# Tuning a nanobody against a DUF1330 domain

An arginine on a helix marked this site, on a DUF1330 domain-containing protein from Betaproteobacteria, with the starting nanobody's CDR3 loop lying against it. All structures and outcomes here were computed rather than measured, with each mutation's effect inferred from the predicted interface.

Target: MSVKIIGLIRLKDPAAFETYRSQVGATVERYRGSIVARGAVDKTWWNELPCAPFEAYVELSFPSAEDADRWATSPEYQALVPVRTAAMDLMLFRVVG

Starting nanobody: QVQLQESGGGLVQAGGSLRLSCTVSGRIYGSLLIGWFRQAAGKGREFVAAMLWRGDKAYHTDSVKGRFTISKDSAKNTMYLQMNSLKPEDTAVYYCAHYRLWGSFTKAEDYDNWGQGTQVTVSS

Numbering runs sequentially along each chain, not by an antibody scheme. Mutated residues are the binder's, and their contact partners are the target's. Each round began from the parent, the best design so far.

## Round 1: S31N/K57R/G103Q/F105H

Ser31 (CDR1) hydrogen-bonded to target Leu11 and Glu55, and Lys57 (CDR2) formed a salt bridge with Asp13. In CDR3, Gly103's backbone bonded to Arg21, while Phe105 covered Pro14, Ala15 and Glu18. Relative to the parent, these mutations made a far poorer predicted binder. No reliable pose emerged, leaving the cause unresolved.

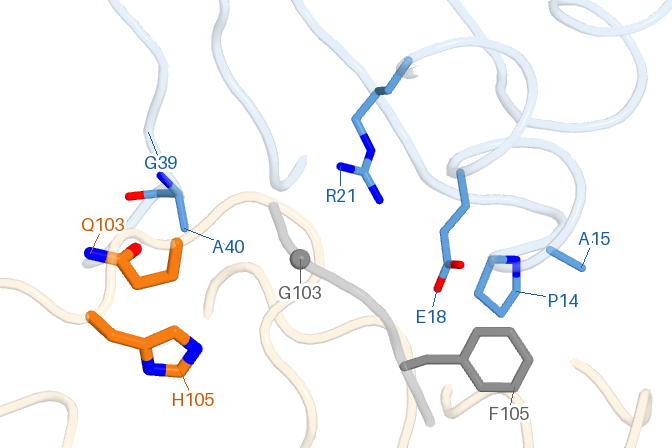
F105H and G103Q near target Pro14, Glu18 and Arg21, with the variant laid onto the parent's pose (old side chains gray, new orange, target blue). Only one of the repeated predictions is pictured each time, with dashes for its possible hydrogen bonds; the discussion ignores those that don't recur across predictions.

## Round 2: G30Y/R54I/Y59F/W102Y

Gly30 grazed target Glu55, Arg54 lay against Arg10, and Tyr59 hydrogen-bonded to Asp13. Trp102 sat among Ile9, Phe17, Arg21, Arg38, Gly39, Ala56 and Val58. Upon mutation, the complex was predicted to form much less readily. The binder could not be placed with confidence; shrinking the deeply engaged tryptophan was one possible cause.

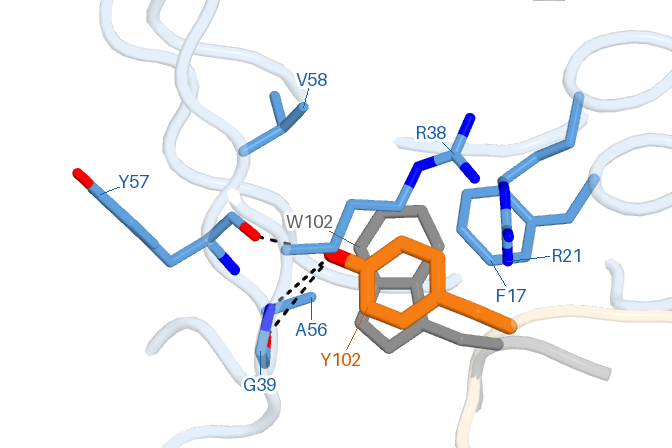
W102Y beside target Phe17, Arg21, Arg38 and Val58.

## Round 3: L32Y/A58T/L101W/D112T

Leu101 touched target Ala40 and Glu55; the other mutated residues had no steady partners. The predicted effect on binding was neutral, and the parent stayed. Trp101 additionally reached Leu11, Phe17 and Ala56, but binder Ser31 lost its bond to the Leu11 backbone, perhaps offsetting the added packing.

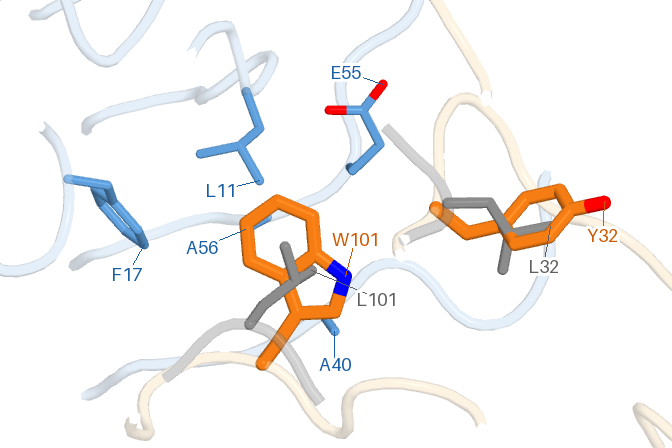
L101W and L32Y with target Leu11, Phe17, Ala40 and Glu55.

## Round 4: L52Y/W102F/S104R/F105W

Leu52 rested on target Lys12 and Pro14, Ser104 brushed Glu18, Trp102 filled its pocket, and Phe105 lay along the helix. The variant was flagged for a predicted affinity loss. Tyr52, Arg104 and Trp105 added contacts, but Phe102 no longer reached Ile9, Ala56 or Val58. Lacking the indole NH, it also lost the bond to Gly39's backbone. An underfilled pocket was a plausible explanation.

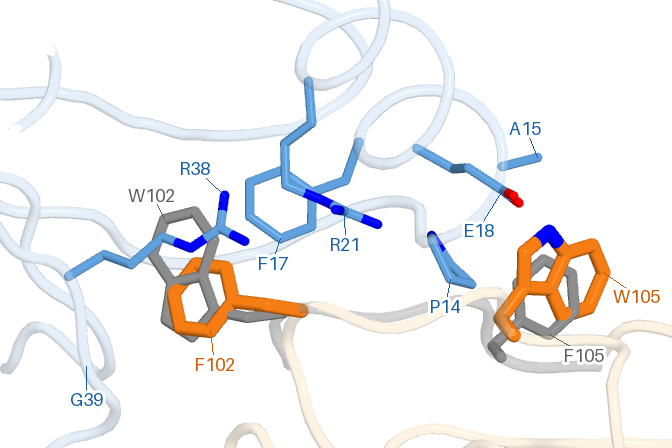
W102F and F105W with target Pro14, Phe17, Glu18 and Arg38.

## Round 5: S31L/Y59V/F105K

Ser31 and Tyr59 hydrogen-bonded to target Glu55 and Asp13 respectively, and Phe105 covered Pro14 and Ala15. Predicted binding deteriorated sharply versus the parent, with no dependable pose. Removing both hydroxyls while putting a charge on a nonpolar patch may have been too disruptive.

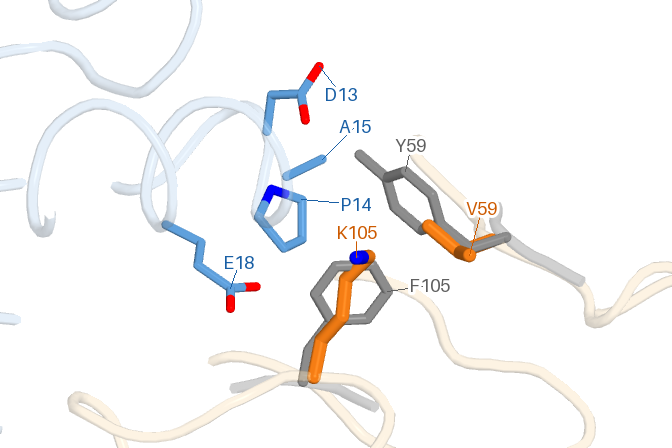
F105K and Y59V near target Asp13, Pro14, Ala15 and Glu18.

## Round 6: R54E

Arg54 bonded to the target's Leu11 backbone but sat near the like-charged Arg10. The mutant was classed as affinity-neutral in the prediction and was not kept. Glu54 formed a salt bridge with Arg10 while giving up the backbone bond, apparently an even trade.

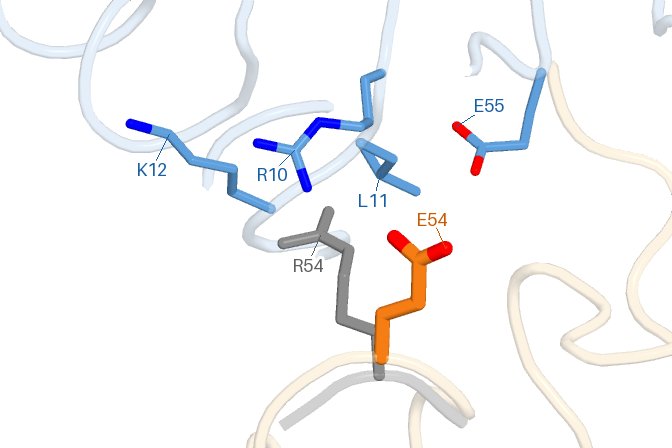
R54E with target Arg10, Leu11 and Glu55.

## Round 7: S104D

Ser104 made only glancing contact with target Glu18. Relative to the parent, S104D gave a poorer predicted binder. Asp104 brought a carboxylate close to Glu18's, making repulsion the likely reason. Binder Ser31 also lost its bond to Leu11.

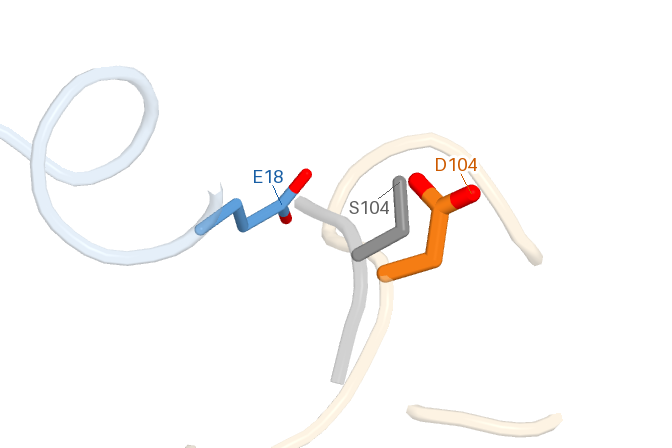
S104D next to target Glu18.

## Round 8: Y59D/G103Q/T106K

Tyr59 engaged target Asp13, Pro14 and Ala15, Gly103 bonded to Arg21, and Thr106 had no steady partner. With these mutations, the modelled complex formed less readily. Gln103 kept the backbone bond and Lys106 found no partner, while Asp59 only skimmed Ala15. Lost packing at 59 may have contributed, as may the hydrogen bonds lost by binder Ser31 and Phe105.

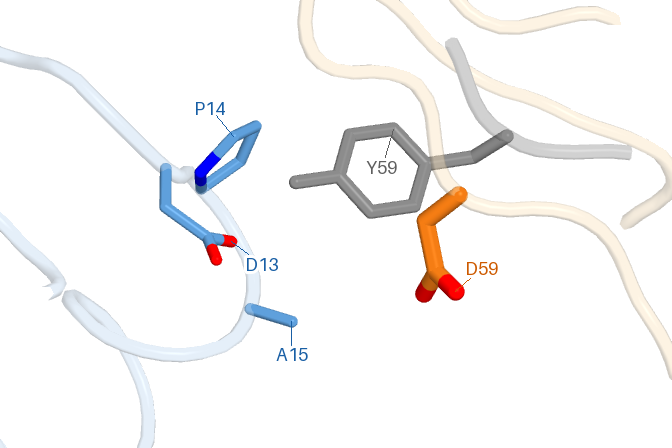
Y59D near target Asp13, Pro14 and Ala15.

## Round 9: Y59L

Tyr59 laid its ring on target Pro14 and Ala15 and hydrogen-bonded to Asp13. The effect of Y59L was a reduction in predicted binding. Leucine preserved the packing but could not bond to Asp13, suggesting that the hydroxyl mattered in this pose. Binder Ser31's bond to Leu11 disappeared too.

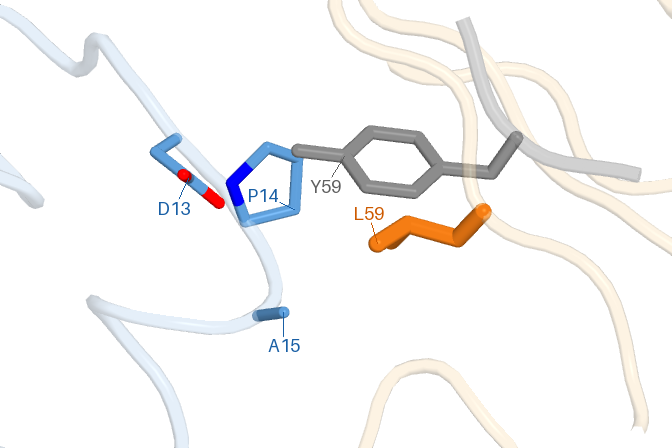
Y59L with target Asp13, Pro14 and Ala15.

## Round 10: S31T/L33Y/K57H

Ser31 bonded to target Leu11 and Glu55, Leu33 touched Pro14, and Lys57 paired with Asp13. The flag was a large predicted affinity loss, and the pose was uncertain. Histidine, shorter and mostly uncharged, would struggle to keep the salt bridge, though crowding by Thr31 or Tyr33 was also possible.

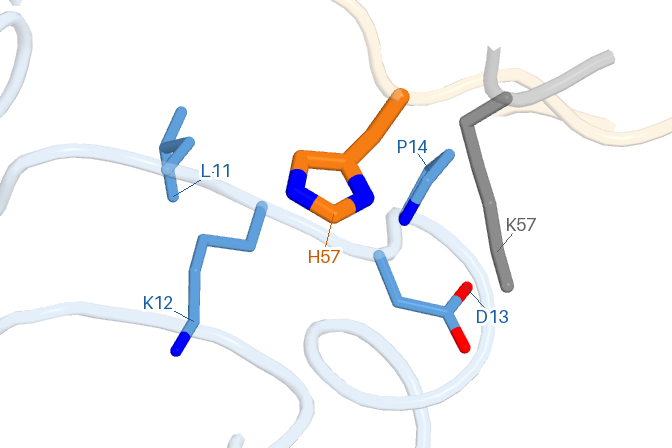
K57H near target Lys12, Asp13 and Pro14.

## Round 11: R54Y/K57D/F105L/T106K

Arg54 contacted target Arg10 and Leu11, Lys57 paired with Asp13, Phe105 covered the helix, and Thr106 lacked a partner. Computed binding fell far below the parent's. No convincing pose was found. Placing aspartate opposite Asp13 was a likely liability, but it was not tested alone.

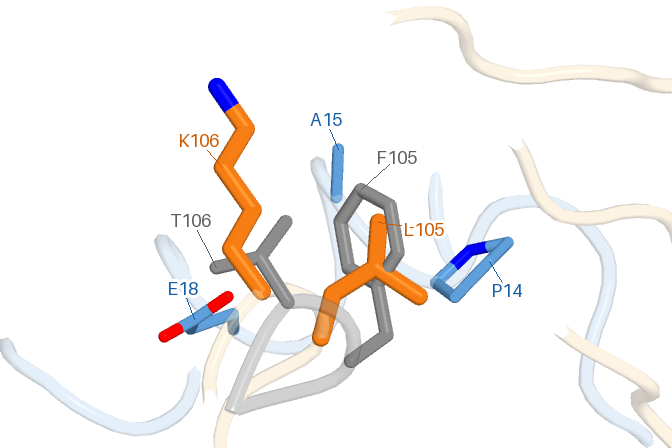
F105L and T106K near target Pro14, Ala15 and Glu18.

## Round 12: Y29P/L52M/Y59L/F105I

Tyr29 touched target Glu55, Leu52 touched Lys12 and Pro14, Tyr59 bonded to Asp13, and Phe105 covered Pro14, Ala15 and Glu18. The mutant was classed as affinity-enhancing in the prediction and became the parent.

The pose shifted. Pro29 had no steady partner, Met52 added Leu11, Leu59 lay on Ala15 and Glu18, and Ile105 met Pro14 and Phe17. Binder Thr106 gained a hydrogen bond to Glu18, while Ser31 lost its bonds. Since Y59L alone had been unfavorable, the gain probably depended on the other mutations reseating the loops.

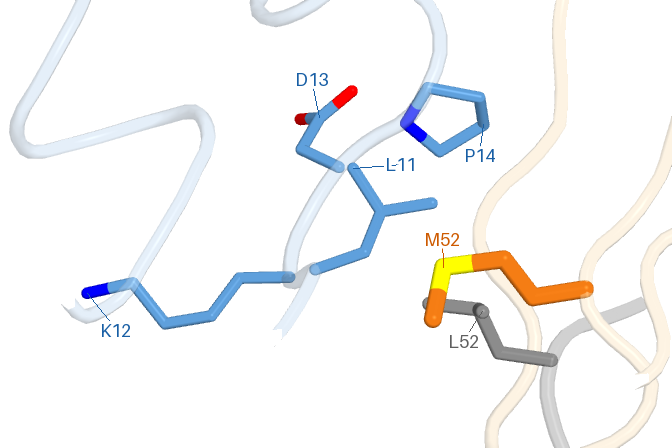
L52M against target Leu11, Lys12 and Pro14.

## Round 13: L33F/L59N/G103H/I105F

Leu33 and Gly103 only grazed the target, Leu59 lay on Ala15 and Glu18, and Ile105 on Pro14 and Phe17. Relative to the new parent, this set made a poorer predicted binder. The pose moved again: Phe33 met Pro14 and His103 bonded to Arg21 through its backbone, but Asn59 made little contact and Phe105 missed Phe17. Binder Met52 left Lys12 and Pro14. Together, the mutations seemed to undo the new packing.

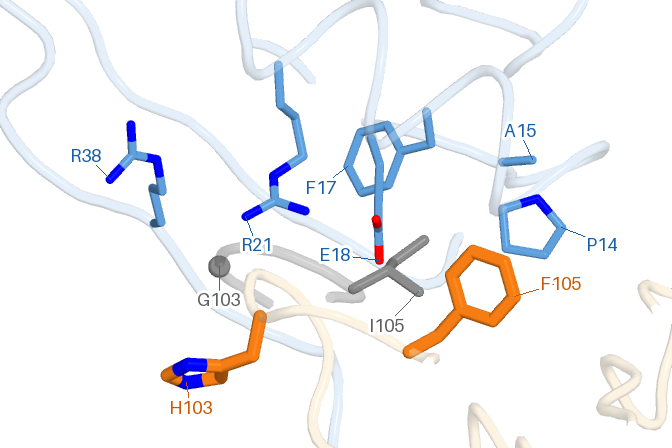
I105F and G103H with target Pro14, Phe17, Glu18 and Arg21.

## Round 14: S104L

In this parent, Ser104 hydrogen-bonded to target Glu18. Upon S104L, the complex was predicted to form more readily, and the mutation was carried forward. Leu104 lay across Glu18, Arg21 and Ser22, binder Leu101 gained a backbone bond to Arg38, and Trp102 added Leu11 and Glu55. Glutamate and arginine have nonpolar stems, and covering them probably outweighed the lost hydrogen bond.

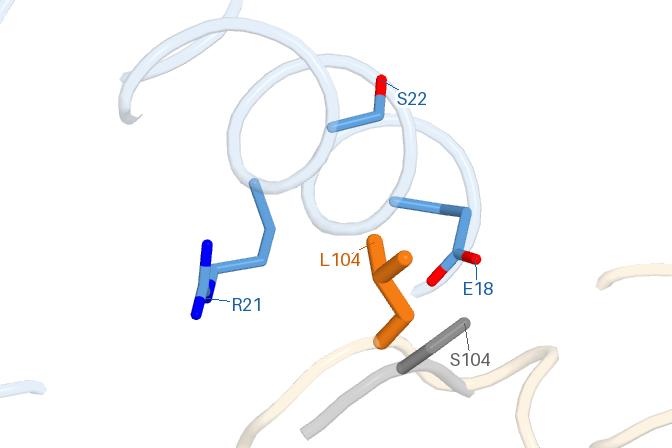
S104L against target Glu18, Arg21 and Ser22.

## Round 15: I105Y

Ile105 nestled against target Pro14 and Phe17. The predicted effect of I105Y was a large reduction in binding. Like the earlier aromatics here, Tyr105 lay on Pro14, Ala15 and Glu18 without reaching Phe17. The pose shifted, and binder Arg54 lost Arg10 and Leu11. The ring probably could not fit where isoleucine had.

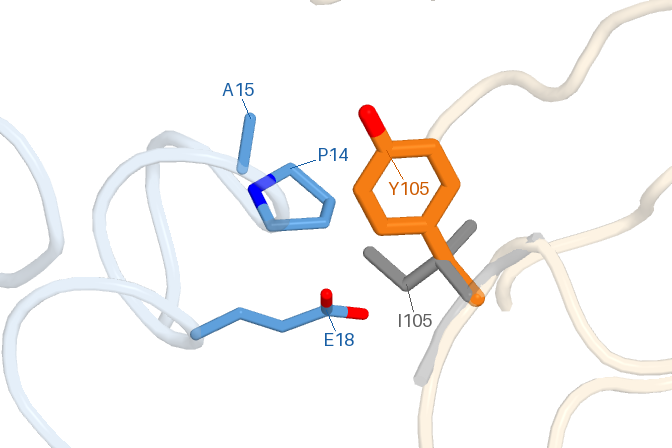
I105Y with target Pro14, Ala15 and Glu18, the parent laid onto the variant's pose.

## Round 16: L32V/R100I/D110E

Leu32 had no steady partner, Arg100 skimmed target Ala40, and Asp110 formed a salt bridge with Arg38. The variant was flagged for a predicted affinity gain and became the parent. Val32 contacted Leu11 and Glu55, Ile100 settled on Ala40, and Glu110 kept the bridge. Binder Ile28 and Pro29 reached the loop carrying Val41 and Asp42. This wider packing likely helped, though no single mutation could be credited.

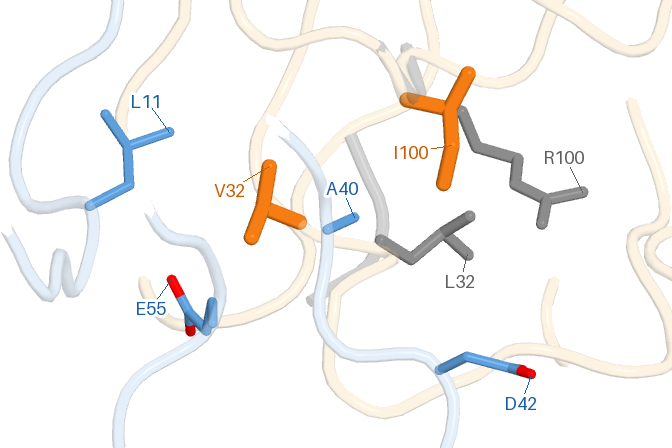
L32V and R100I with target Leu11, Ala40, Asp42 and Glu55.

## Round 17: G30R/A58L/W102R/L104F

Gly30 made a backbone-to-backbone bond with target Val41, and Ala58 brushed Pro14. Trp102 sat among Ile9, Leu11, Phe17, Ala40, Glu55 and Ala56, and Leu104 lay on the helix. Predicted binding deteriorated greatly versus the parent. Phe104 kept leucine's partners and Leu58 added little, but Arg30 lost Val41 and Arg102 retained only the backbone bond to Arg21. A largely nonpolar pocket flanked by arginines probably suited a positive charge poorly.

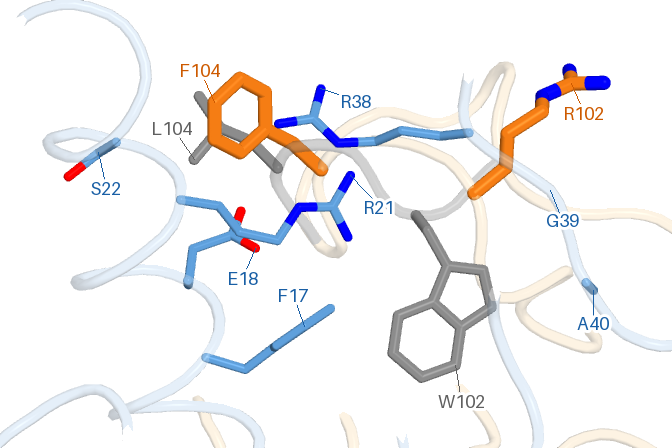
W102R and L104F with target Phe17, Glu18, Arg21 and Arg38.

## Round 18: G30S

Gly30 held the target's Val41 backbone through a hydrogen bond. The prediction classed G30S as affinity-neutral, so glycine stayed. Ser30 only grazed Ala40 and Val41, and binder Lys57 lost its bridge to Asp13, while Leu33 gained Pro14. The contacts did not explain why those losses cost so little.

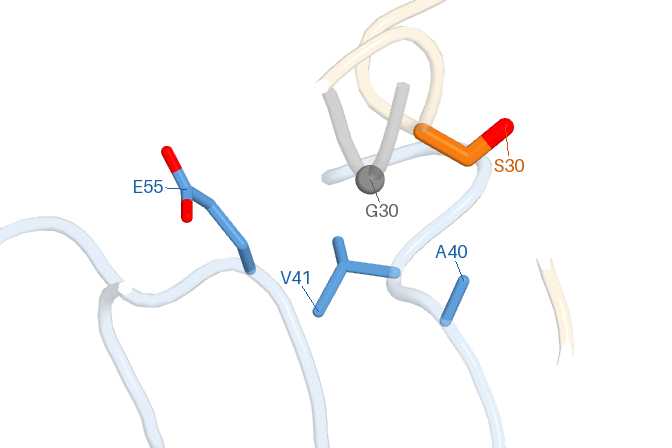
G30S near target Ala40, Val41 and Glu55.

## Round 19: G103R

Gly103 lay in light contact with target Phe17, Arg21 and Arg38. Relative to the parent, G103R made a poorer predicted binder. Arg103 approached the like-charged Arg38, and binder Pro29, Leu59 and Ile100 lost packing, although Leu101 gained some. Repulsion and added bulk were both plausible causes.

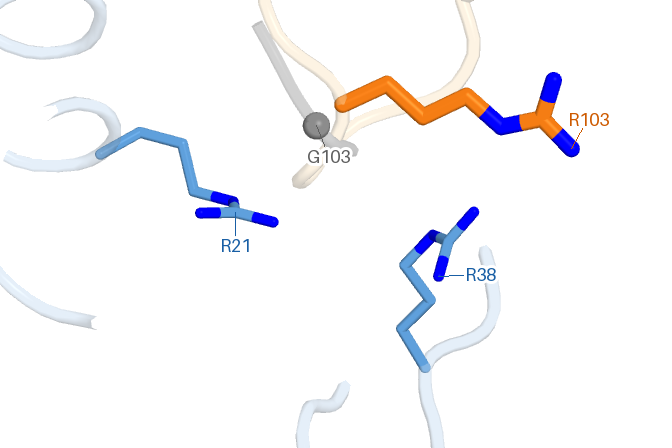
G103R beside target Arg21 and Arg38.

## What this target wants from a binder

The best design came from round 16 and carried Y29P/L32V/L52M/Y59L/R100I/S104L/F105I/D110E. It had a confidently modelled interface and was predicted to bind far better than the start.

Final nanobody: QVQLQESGGGLVQAGGSLRLSCTVSGRIPGSVLIGWFRQAAGKGREFVAAMMWRGDKALHTDSVKGRFTISKDSAKNTMYLQMNSLKPEDTAVYYCAHYILWGLITKAEEYDNWGQGTQVTVSS

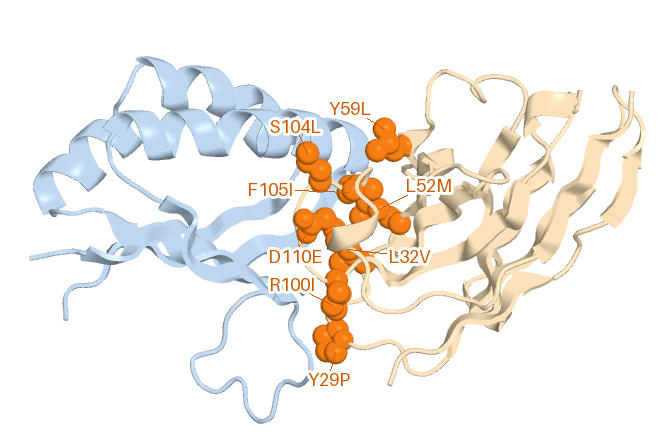
The final complex, with the target pale blue, the binder pale orange and side chains that differ from the start as orange spheres.

The predictions favored a hydrophobic CDR3 core: tryptophan at 102 in the pocket lined by target Ile9, Leu11 and Phe17, glycine at 103, leucine at 104 across Glu18, Arg21 and Ser22, and isoleucine at 105 against Pro14 and Phe17. Every replacement of Trp102 fared worse, though each came with other mutations.

Around that core, they favored aliphatic or methionine side chains at binder positions 32, 52, 59 and 100, with proline at 29, all adopted in groups. Leu59 was favored only in combination. The best design also paired binder Lys57 with target Asp13, Thr106 with Glu18, and Glu110 with Arg38. Position 54 tolerated either charge in the starting pose, and position 30 later tolerated serine.

The predictions argued against an acid at 104 beside target Glu18, arginine at 103 beside Arg38, and an aromatic ring at 105 once the pose had shifted to bring isoleucine against Phe17.